The target, UPF0102 protein Cag_1992 from Chlorobium chlorochromatii: MNPPNSTCELGRQGEALAATYLQNEGYQILERNYRFRHNEIDLIALDGSTLCFVEVKARLSNKAGSPLDAVTVAKQREIIRAAQAYLTFSGQECDCRFDVIGVNVHAMHEARISSFTIEHIKDAFWVEQ

The starting antibody Fv: VH: QVQLVQSGAEVKKPGASVKVSCKASGYTFNSFPINWMRQAPGQGLEWMGWILLHNGKATYADKFQGRVTFTLDTSISTAYMELSRLRSDDTAVYYCAREGQDEEDPSLKKAIWGQGTLVTVSS VL: DVVMTQSPLSLPVTLGQPASISCRSSQSLLKSNGFNALHWYLQKPGQSPQLLIYLASYRGSGVPDRFSGSGSGTDFTLKISRVEAEDVGVYYCMQNLQKPFTFGQGTKLEIK

Structure prediction before any mutation:
């Protein structure tokens, strides 16, 4: 497999960095790249007794604007739909939260991210009644 | 590719206990719970309860509370169901199963049932 | 407990003809999020149950499109547009909304 030095590969590396960040913060990763039909959630993790559904945004730019701004209302609905399907079978009866993690990439070395910052927006969006 | 393989058939006397194993292969034990069901001969399916894999917390159907115990040995990817104080009406095929939505890609299949374990309780 | 009632319990069908199985629950299975916690399984002779339809209307992996699920709330239907010999077995509906999770009595489909 020859992954391109592109947005797709940047996204995969960003998700791995976000997962490592969450584990270092004491989260337990339950799923990576969970799918329900056309809907995908990048990470599903436990923050103690809180179940977190996480969208990861990786970019080769400075920190202009919130990573939440890159998650459209349509994308939020897709993430919520996938989370609702997950909850039907997962046995998780804890409080839920939807997070966005921005991975701001500052440098690459041999096609790998070598310098970055994390912006973790907890409770970034929610299900409306 | 992804399987749940159960231990073999058992014959027990009333009052004994039985322990059925359910070994996962081709995937890691850390997302959806393992359910236990049984099916008496010629009868329908009955849910006995489940066990959450990330913390080992079990939930039992009220009918079995106090007689059944679910456990995990994550080092060998195996779930166990132990049923005590057996009666003749406990004669059934016992299944472990992971429930879930399926994906079109069979390698990502979520819903998997073990092959079943016949437990016969007779005096 | 949520009682799941299937009809018919015995379903002899001529090859190539449609079949329909009803499942009724004693309580609504419709979650506030719009999903129904109702699933269909097929147990072929001598085999473990296998998932056929999940969340009332989504086909499981490898399930032919001649199988369809419909319904909401308390009334659900499984349809087979053209029955084939491989469809023989016992069909169960199951709810996982409320513990204990419960199954219908089963519908035995046979070729007559």
């Amino acid at each position: 497999m020859n992954p391109p030095n592109s947005t797709c590969e940047l996204g995969r590396q960003g998700e791995a960095l976000a997962a490592t960040y969450l584990q270092n913060e004491g989260y337990q990763i339950l799923e990576r790249n969970y799918r329900f039909r056309h809907n995908e959630i990048d990470l599903i993790a436990l923050d103690g007794s809180t179940l977190c559904f996480v969208e990861v945004k990786a970019r080769l730019s400075n920190k202009a604007g919130s990573p939440l701004d890159a998650v459209t209302v349509a994308k939020q609905r897709e993430i919520i739909r996938a989370a609702q399907a997950y909850l039907t079978f997962s046995g998780q009866e804890c409080d839920c939260r939807f997070d966005v993690i921005g991975v701001n990439v500052h440098a690459m070395h041999e096609a790998r991210i070598s310098s970055f910052t994390i912006e973790h927006i907890k409770d970034a969006f929610w299900v409306e009644q | 590719q992804v399987q749940l393989v159960q231990s073999g058939a058992e014959v027990k006397k009333p009052g004994a206990s039985v322990k059925v194993s359910c070994k996962a292969s081709g995937y890691t034990f850390n997302s959806f719970p393992i359910n236990w069901m049984r099916q008496a001969p010629g009868q329908g399916l009955e849910w006995m309860g489940w066990i959450l894999l990330h913390n080992g917390k079990a939930t039992y159907a009220d009918k079995f509370q106090g007689r059944v115990t679910f456990t995990l040995d994550t080092s060998i990817s195996t779930a166990y169901m132990e049923l005590s104080r057996l009666r003749s009406d406990d004669t059934a095929v016992y299944y472990c199963a992971r429930e879930g939505q399926d994906e079109e890609d069979p390698s990502l299949k979520k819903a998997i049932w073990g092959q079943g374990t016949l437990v016969t309780v007779s005096s | 407990d949520v009682v799941m009632t299937q009809s018919p319990l015995s379903l002899p069908v001529t090859l190539g003809q449609p079949a329909s199985i009803s499942c009724r629950s004693s309580q609504s299975l419709l979650k506030s999020n719009g999903f129904n916690a109702l699933h269909w399984y097929l147990q072929k002779p001598g085999q473990s149950p296998q998932l056929l339809i999940y969340l009332a209307s989504y086909r499981g992996s490898g399930v032919p499109d001649r199988f369809s699920g419909s319904g909401s709330g308390t009334d659900f239907t499984l349809k087979i547009s053209r029955v084939e010999a491989e469809d023989v077995g016992v069909y169960y509906c199951m709810q996982n909304l409320q513990k204990p999770f419960t199954f219908g009595q089963g519908t035995k489909l046979e070729i007559k």

The site joined a target helix bearing Arg81, Gln84, Thr88 and Phe89 to a stretch running from Leu30 to Arg37. VL covered Phe36 and much of the helix, while VH reached Glu31, Tyr34 and the helix's end. Antibody residues carry a VH or VL label and are numbered sequentially along each chain; unlabelled residues are the target's. Every structure and change in binding was computed rather than measured.

VL K31Q+Y58F appeared to compromise predicted binding. VL Gln31 gained a hydrogen bond to Thr88, and VL Phe58 still lay against Phe36 and Arg37. These local contacts did not explain the decline, though elsewhere VH Gln101 stopped packing against Tyr34.

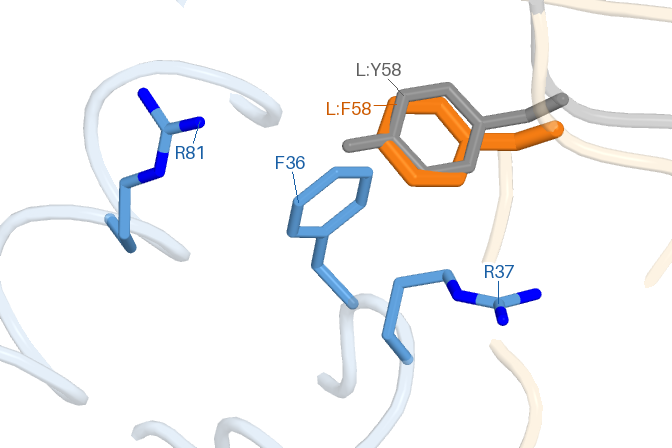
VL Y58F beside Phe36, Arg37 and Arg81, with the old side chain gray, the new one orange and target residues blue. Here and below, any dashes link polar atoms that lie close in one sampled model; the description keeps to bonds found in a majority of the models.

Against the target, VH H54Q + VL F35V made for a far worse predicted binder. VH Gln54 kept the hydrogen bond to Gln92 but lost Leu30 and Leu46. VL Phe35 had spanned Phe36, Arg81, Gln84 and Ala85, whereas valine only grazed the helix. Both rings had probably supplied useful packing.

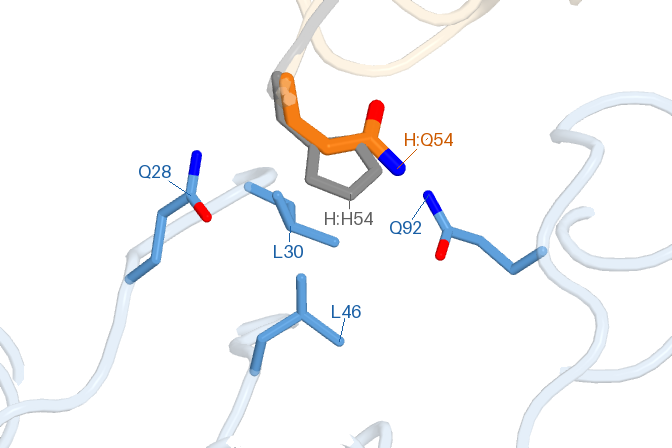
VH H54Q with target Gln28, Leu30, Leu46 and Gln92.

With VH F32L+K110N, modelled binding deteriorated sharply relative to the parent sequence, and no reliable complex emerged. VH Phe32 had nestled among Tyr34, Tyr86, Phe89 and Ser90, while VH Lys110 had hardly reached Glu31, making the lost ring the likelier cause.

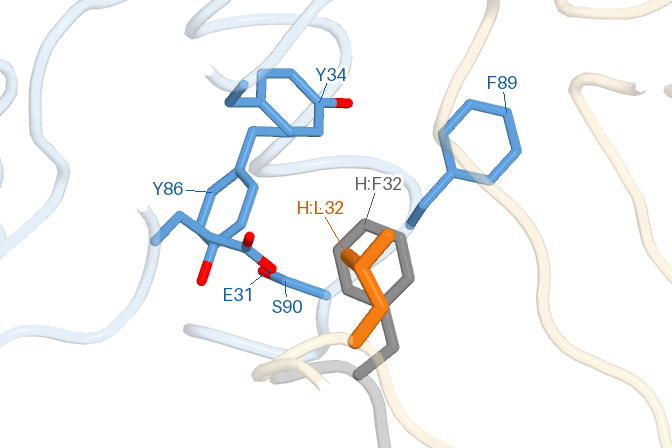
VH F32L with target Glu31, Tyr34, Tyr86, Phe89 and Ser90.

The next mutant was VH S31Y + VL L55E. Predicted binding was greatly diminished, and the antibody could not be placed with confidence. A charge replacing VL Leu55 probably suited its neighbours Phe36 and Phe89 poorly, and tyrosine may have crowded the spot where VH Ser31 had hydrogen-bonded to Glu31.

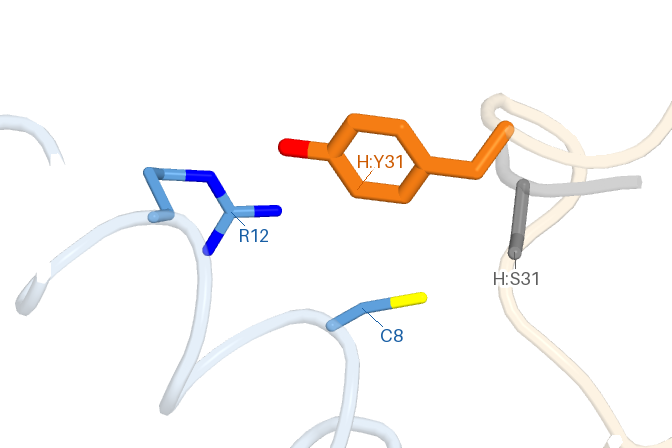
VH S31Y with target Cys8 and Arg12, the old binder overlaid on the new pose.

Once VH P33H + VL N33Y was introduced, binding was expected to increase, and this mutant became the parent sequence. VH His33 kept proline's contact with Ser90 and added a hydrogen bond to its backbone, which proline cannot donate. VL Tyr33 preserved the contacts with Arg81 and Gln84. The pose also shifted, bringing VH Phe32 onto Leu30 and Leu46, so the gain had no single clear source.

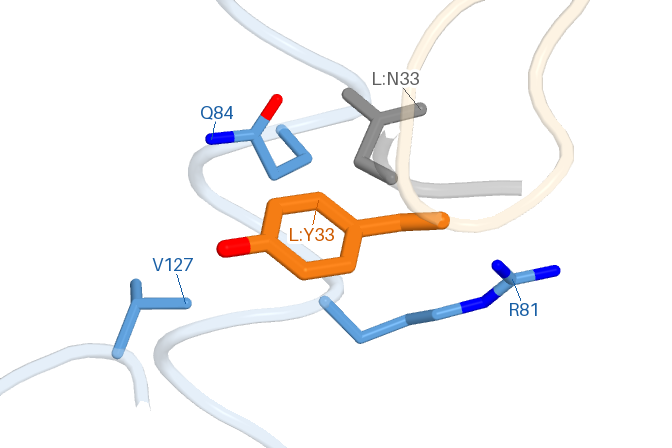
VL N33Y with target Arg81, Gln84 and Val127.

VH Q101M+K110V + VL N96A appeared neutral in the prediction and was not kept. VH Met101 stayed against Tyr34 but gave up hydrogen bonds to Glu31 and Arg35, VL Ala96 lost those to the Thr88 and Phe89 backbone, and VH Val110 shed a marginal contact. New contacts from VH Phe29 and VH Ser31 may have compensated.

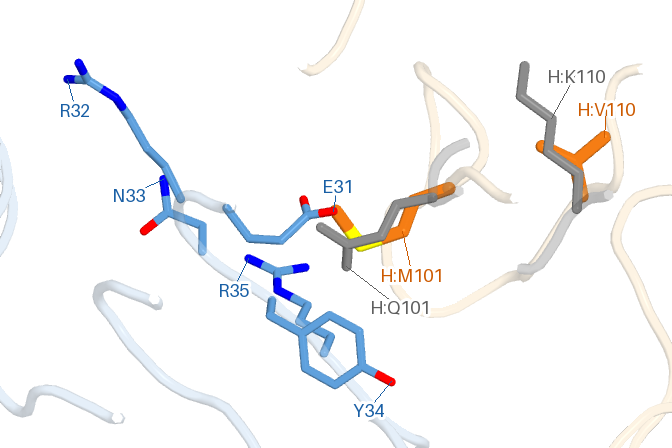
VH Q101M+K110V with target Glu31, Arg32, Asn33, Tyr34 and Arg35.

VH Q101W+P106L + VL Y54I made for a worse predicted binder. VH Trp101 spread along the stretch from Glu31 to Arg35, and VH Leu106 met Asn33 instead of Arg35. VL Ile54 retained Phe89 but lost Phe36, a loss that may have outweighed tryptophan's broader contact.

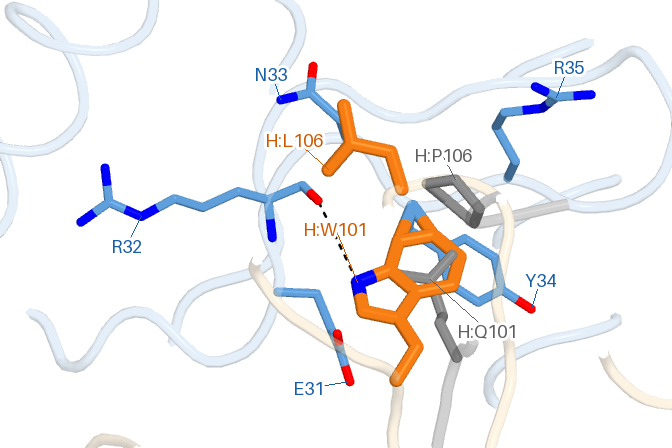
VH Q101W+P106L with target Glu31, Arg32, Asn33, Tyr34 and Arg35.

For VH F32Q + VL F35E+Y54L, computed binding deteriorated severely, leaving no trustworthy pose. VH Phe32 had covered Leu30 and Leu46, and both VL rings had rested on Phe36. Removing these aromatics, two of them for polar side chains, probably dismantled the hydrophobic heart of the interface.

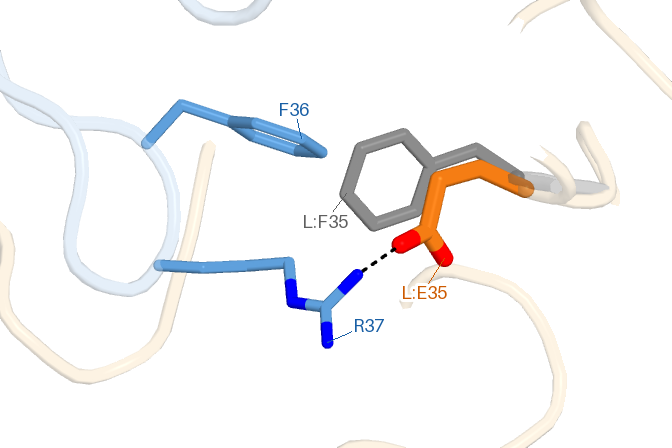
VL F35E with target Phe36 and Arg37, the old binder overlaid on the new pose.

VH Q101E+P106E was examined next, and predicted binding was much diminished. VH Glu101 put a negative charge beside Glu31, where glutamine had made a hydrogen bond, so repulsion was a plausible cause. VH Glu106 also lost proline's packing against Arg35 and only brushed Arg37.

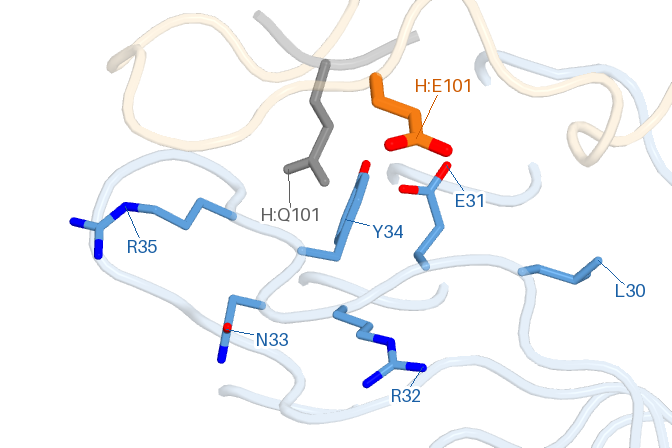
VH Q101E with target residues Leu30 through Arg35.

With VH H33P+Q101R in place, binding was expected to decrease relative to the parent sequence. VH Arg101 formed a salt bridge with Glu31 but gave up Tyr34 and Arg35, while VH Pro33 lost the hydrogen bond to Ser90. The pose shifted, and the charge pair apparently could not offset these changes.

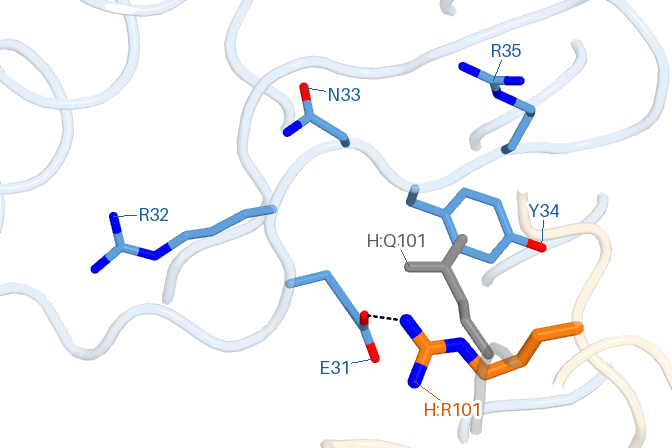
VH Q101R with target Glu31, Arg32, Asn33, Tyr34 and Arg35.

VH K109M + VL Y33N appeared to leave modelled binding about level, so the parent sequence stood. VH Met109 lost a hydrogen bond to the Arg35 backbone but lay against Tyr34 and Phe89, as lysine had. VL Asn33 kept tyrosine's contacts and added a hydrogen bond to Thr88, suggesting that this ring was dispensable.

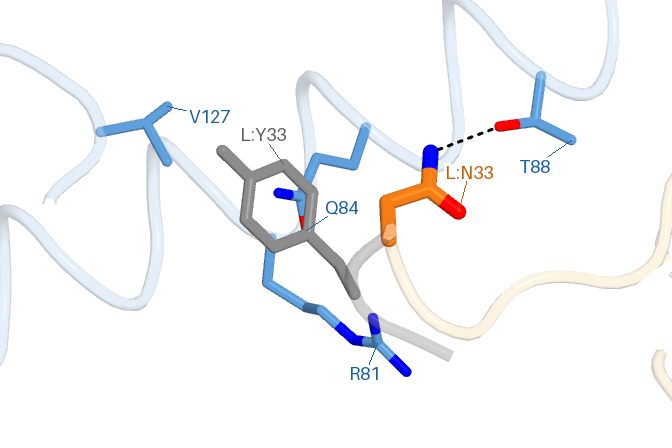
VL Y33N with target Arg81, Gln84, Thr88 and Val127.

Against the target, VH N30V+K109V made for an essentially unchanged predicted binder and was set aside. VH Val30 lost a hydrogen bond to the Ile29 backbone, and VH Val109 held only Phe89. Fresh contacts, VH His54 with Gln28 and VH Ser107 with Arg37, may have balanced the losses.

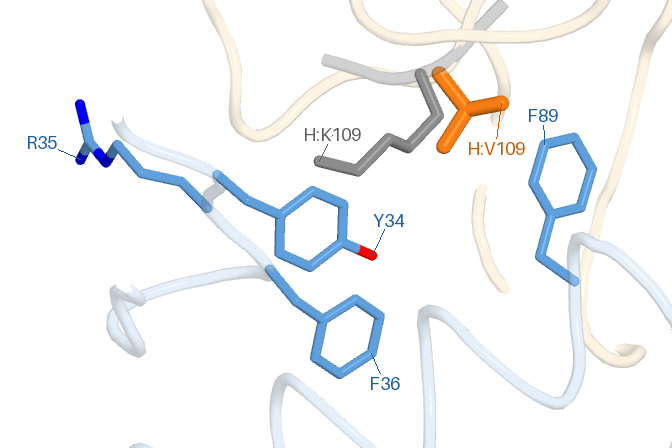
VH K109V with target Tyr34, Arg35, Phe36 and Phe89.

For VH Q101R + VL Y33N, predicted binding improved, giving a new parent sequence. VH Arg101 again traded glutamine's contacts for a salt bridge with Glu31, and VL Asn33 again bonded to Thr88. Neither mutation had brought a gain with its earlier partner. The arginine's value therefore seemed to depend on its setting, which now included VH His33 and VL Asn33.

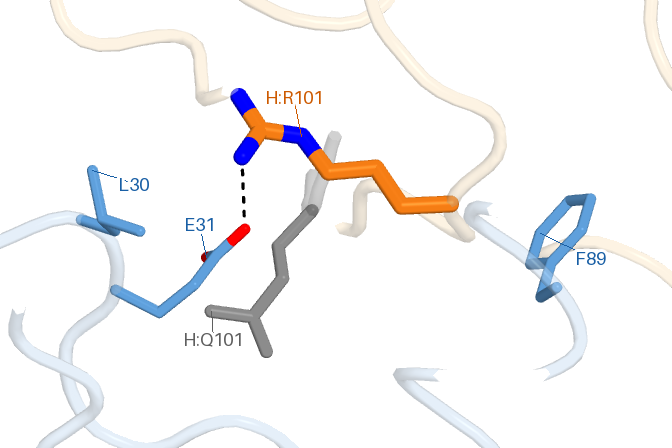
VH Q101R with target Leu30, Glu31 and Phe89, the old binder overlaid on the new pose.

When VH H33P+E99F+A111M was examined, computed binding was largely unaffected, and the parent sequence remained. VH Pro33 exchanged the Ser90 hydrogen bond for contact with Gln92. VH Phe99 merely skimmed Phe89 and Ser90, where glutamate had leaned on Ser90, and VH Met111 found no steady partner, so the added bulk apparently went unused.

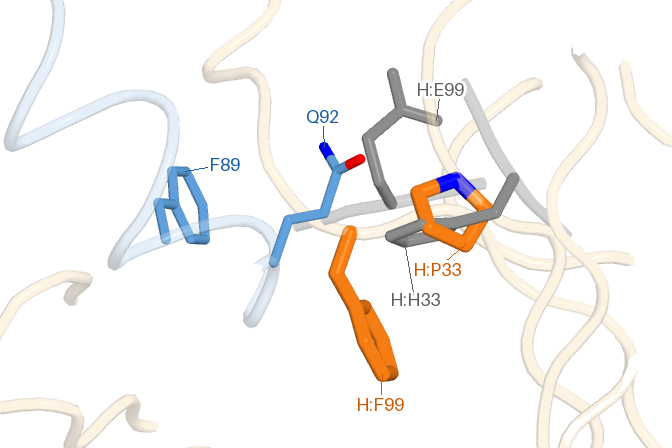
VH H33P+E99F with target Phe89 and Gln92, the old binder overlaid on the new pose.

Once VH H33P+L52I+A111M was introduced, binding was expected to increase slightly, and the mutations were kept. VH Pro33 again left Ser90 for Gln92, which VH Ile52 just reached. This time VH Met111 settled against Phe89, where alanine had made no steady contact. That hydrophobic packing may have helped, although it was not tested alone.

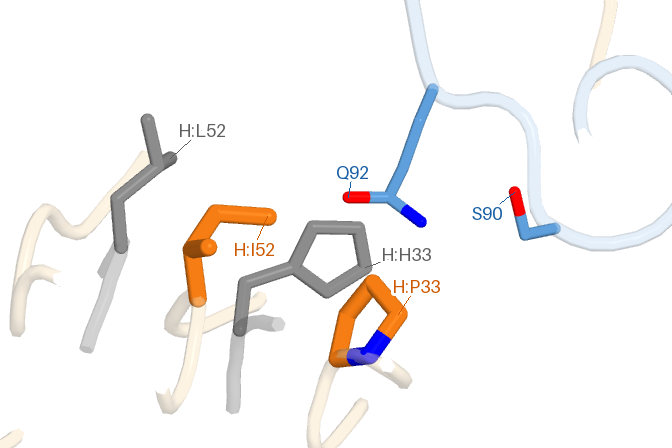
VH H33P+L52I with target Ser90 and Gln92.

This mutant was the best overall, with a confidently modelled interface and far better predicted binding than the start. Its net mutations were VH L52I+Q101R+A111M, since position 33 had reverted in both chains.

The final sequence: VH: QVQLVQSGAEVKKPGASVKVSCKASGYTFNSFPINWMRQAPGQGLEWMGWIILHNGKATYADKFQGRVTFTLDTSISTAYMELSRLRSDDTAVYYCAREGRDEEDPSLKKMIWGQGTLVTVSS VL: DVVMTQSPLSLPVTLGQPASISCRSSQSLLKSNGFNALHWYLQKPGQSPQLLIYLASYRGSGVPDRFSGSGSGTDFTLKISRVEAEDVGVYYCMQNLQKPFTFGQGTKLEIK

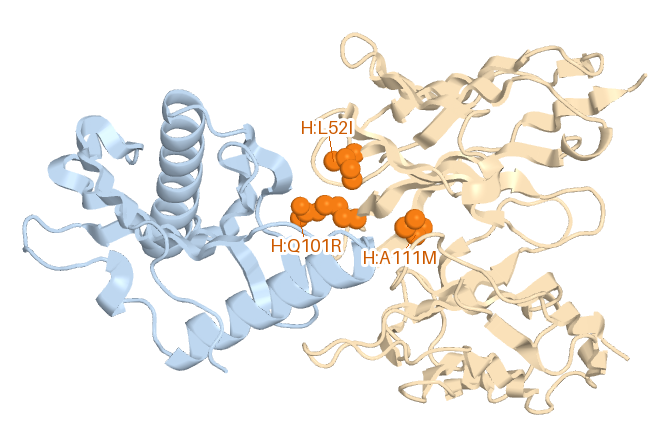
The whole final complex, with the target pale blue, the binder pale orange and side chains that differ from the start as orange spheres.

The predictions favored a hydrophobic cover over Phe36 and Phe89, built from the rings of VL Phe35, VL Tyr54 and VL Tyr58 and the aliphatic VL Leu55 and VH Met111. They also favored rings at VH 32, by Tyr86, and VH 54, by Leu30 and Leu46, along with a small polar residue at VH 31. Around this core, they preferred arginine at VH 101 facing Glu31, given suitable neighbours, and asparagines at VL 33 and VL 96 hydrogen-bonding to the helix near Thr88, though both asparagines could be replaced. VH 30 and VH 109 also tolerated change. Because mutations always came in groups, these preferences remained inferences. The changes most worth avoiding appeared to be stripping out core rings, burying charge against the target's phenylalanines, and placing an acid beside Glu31.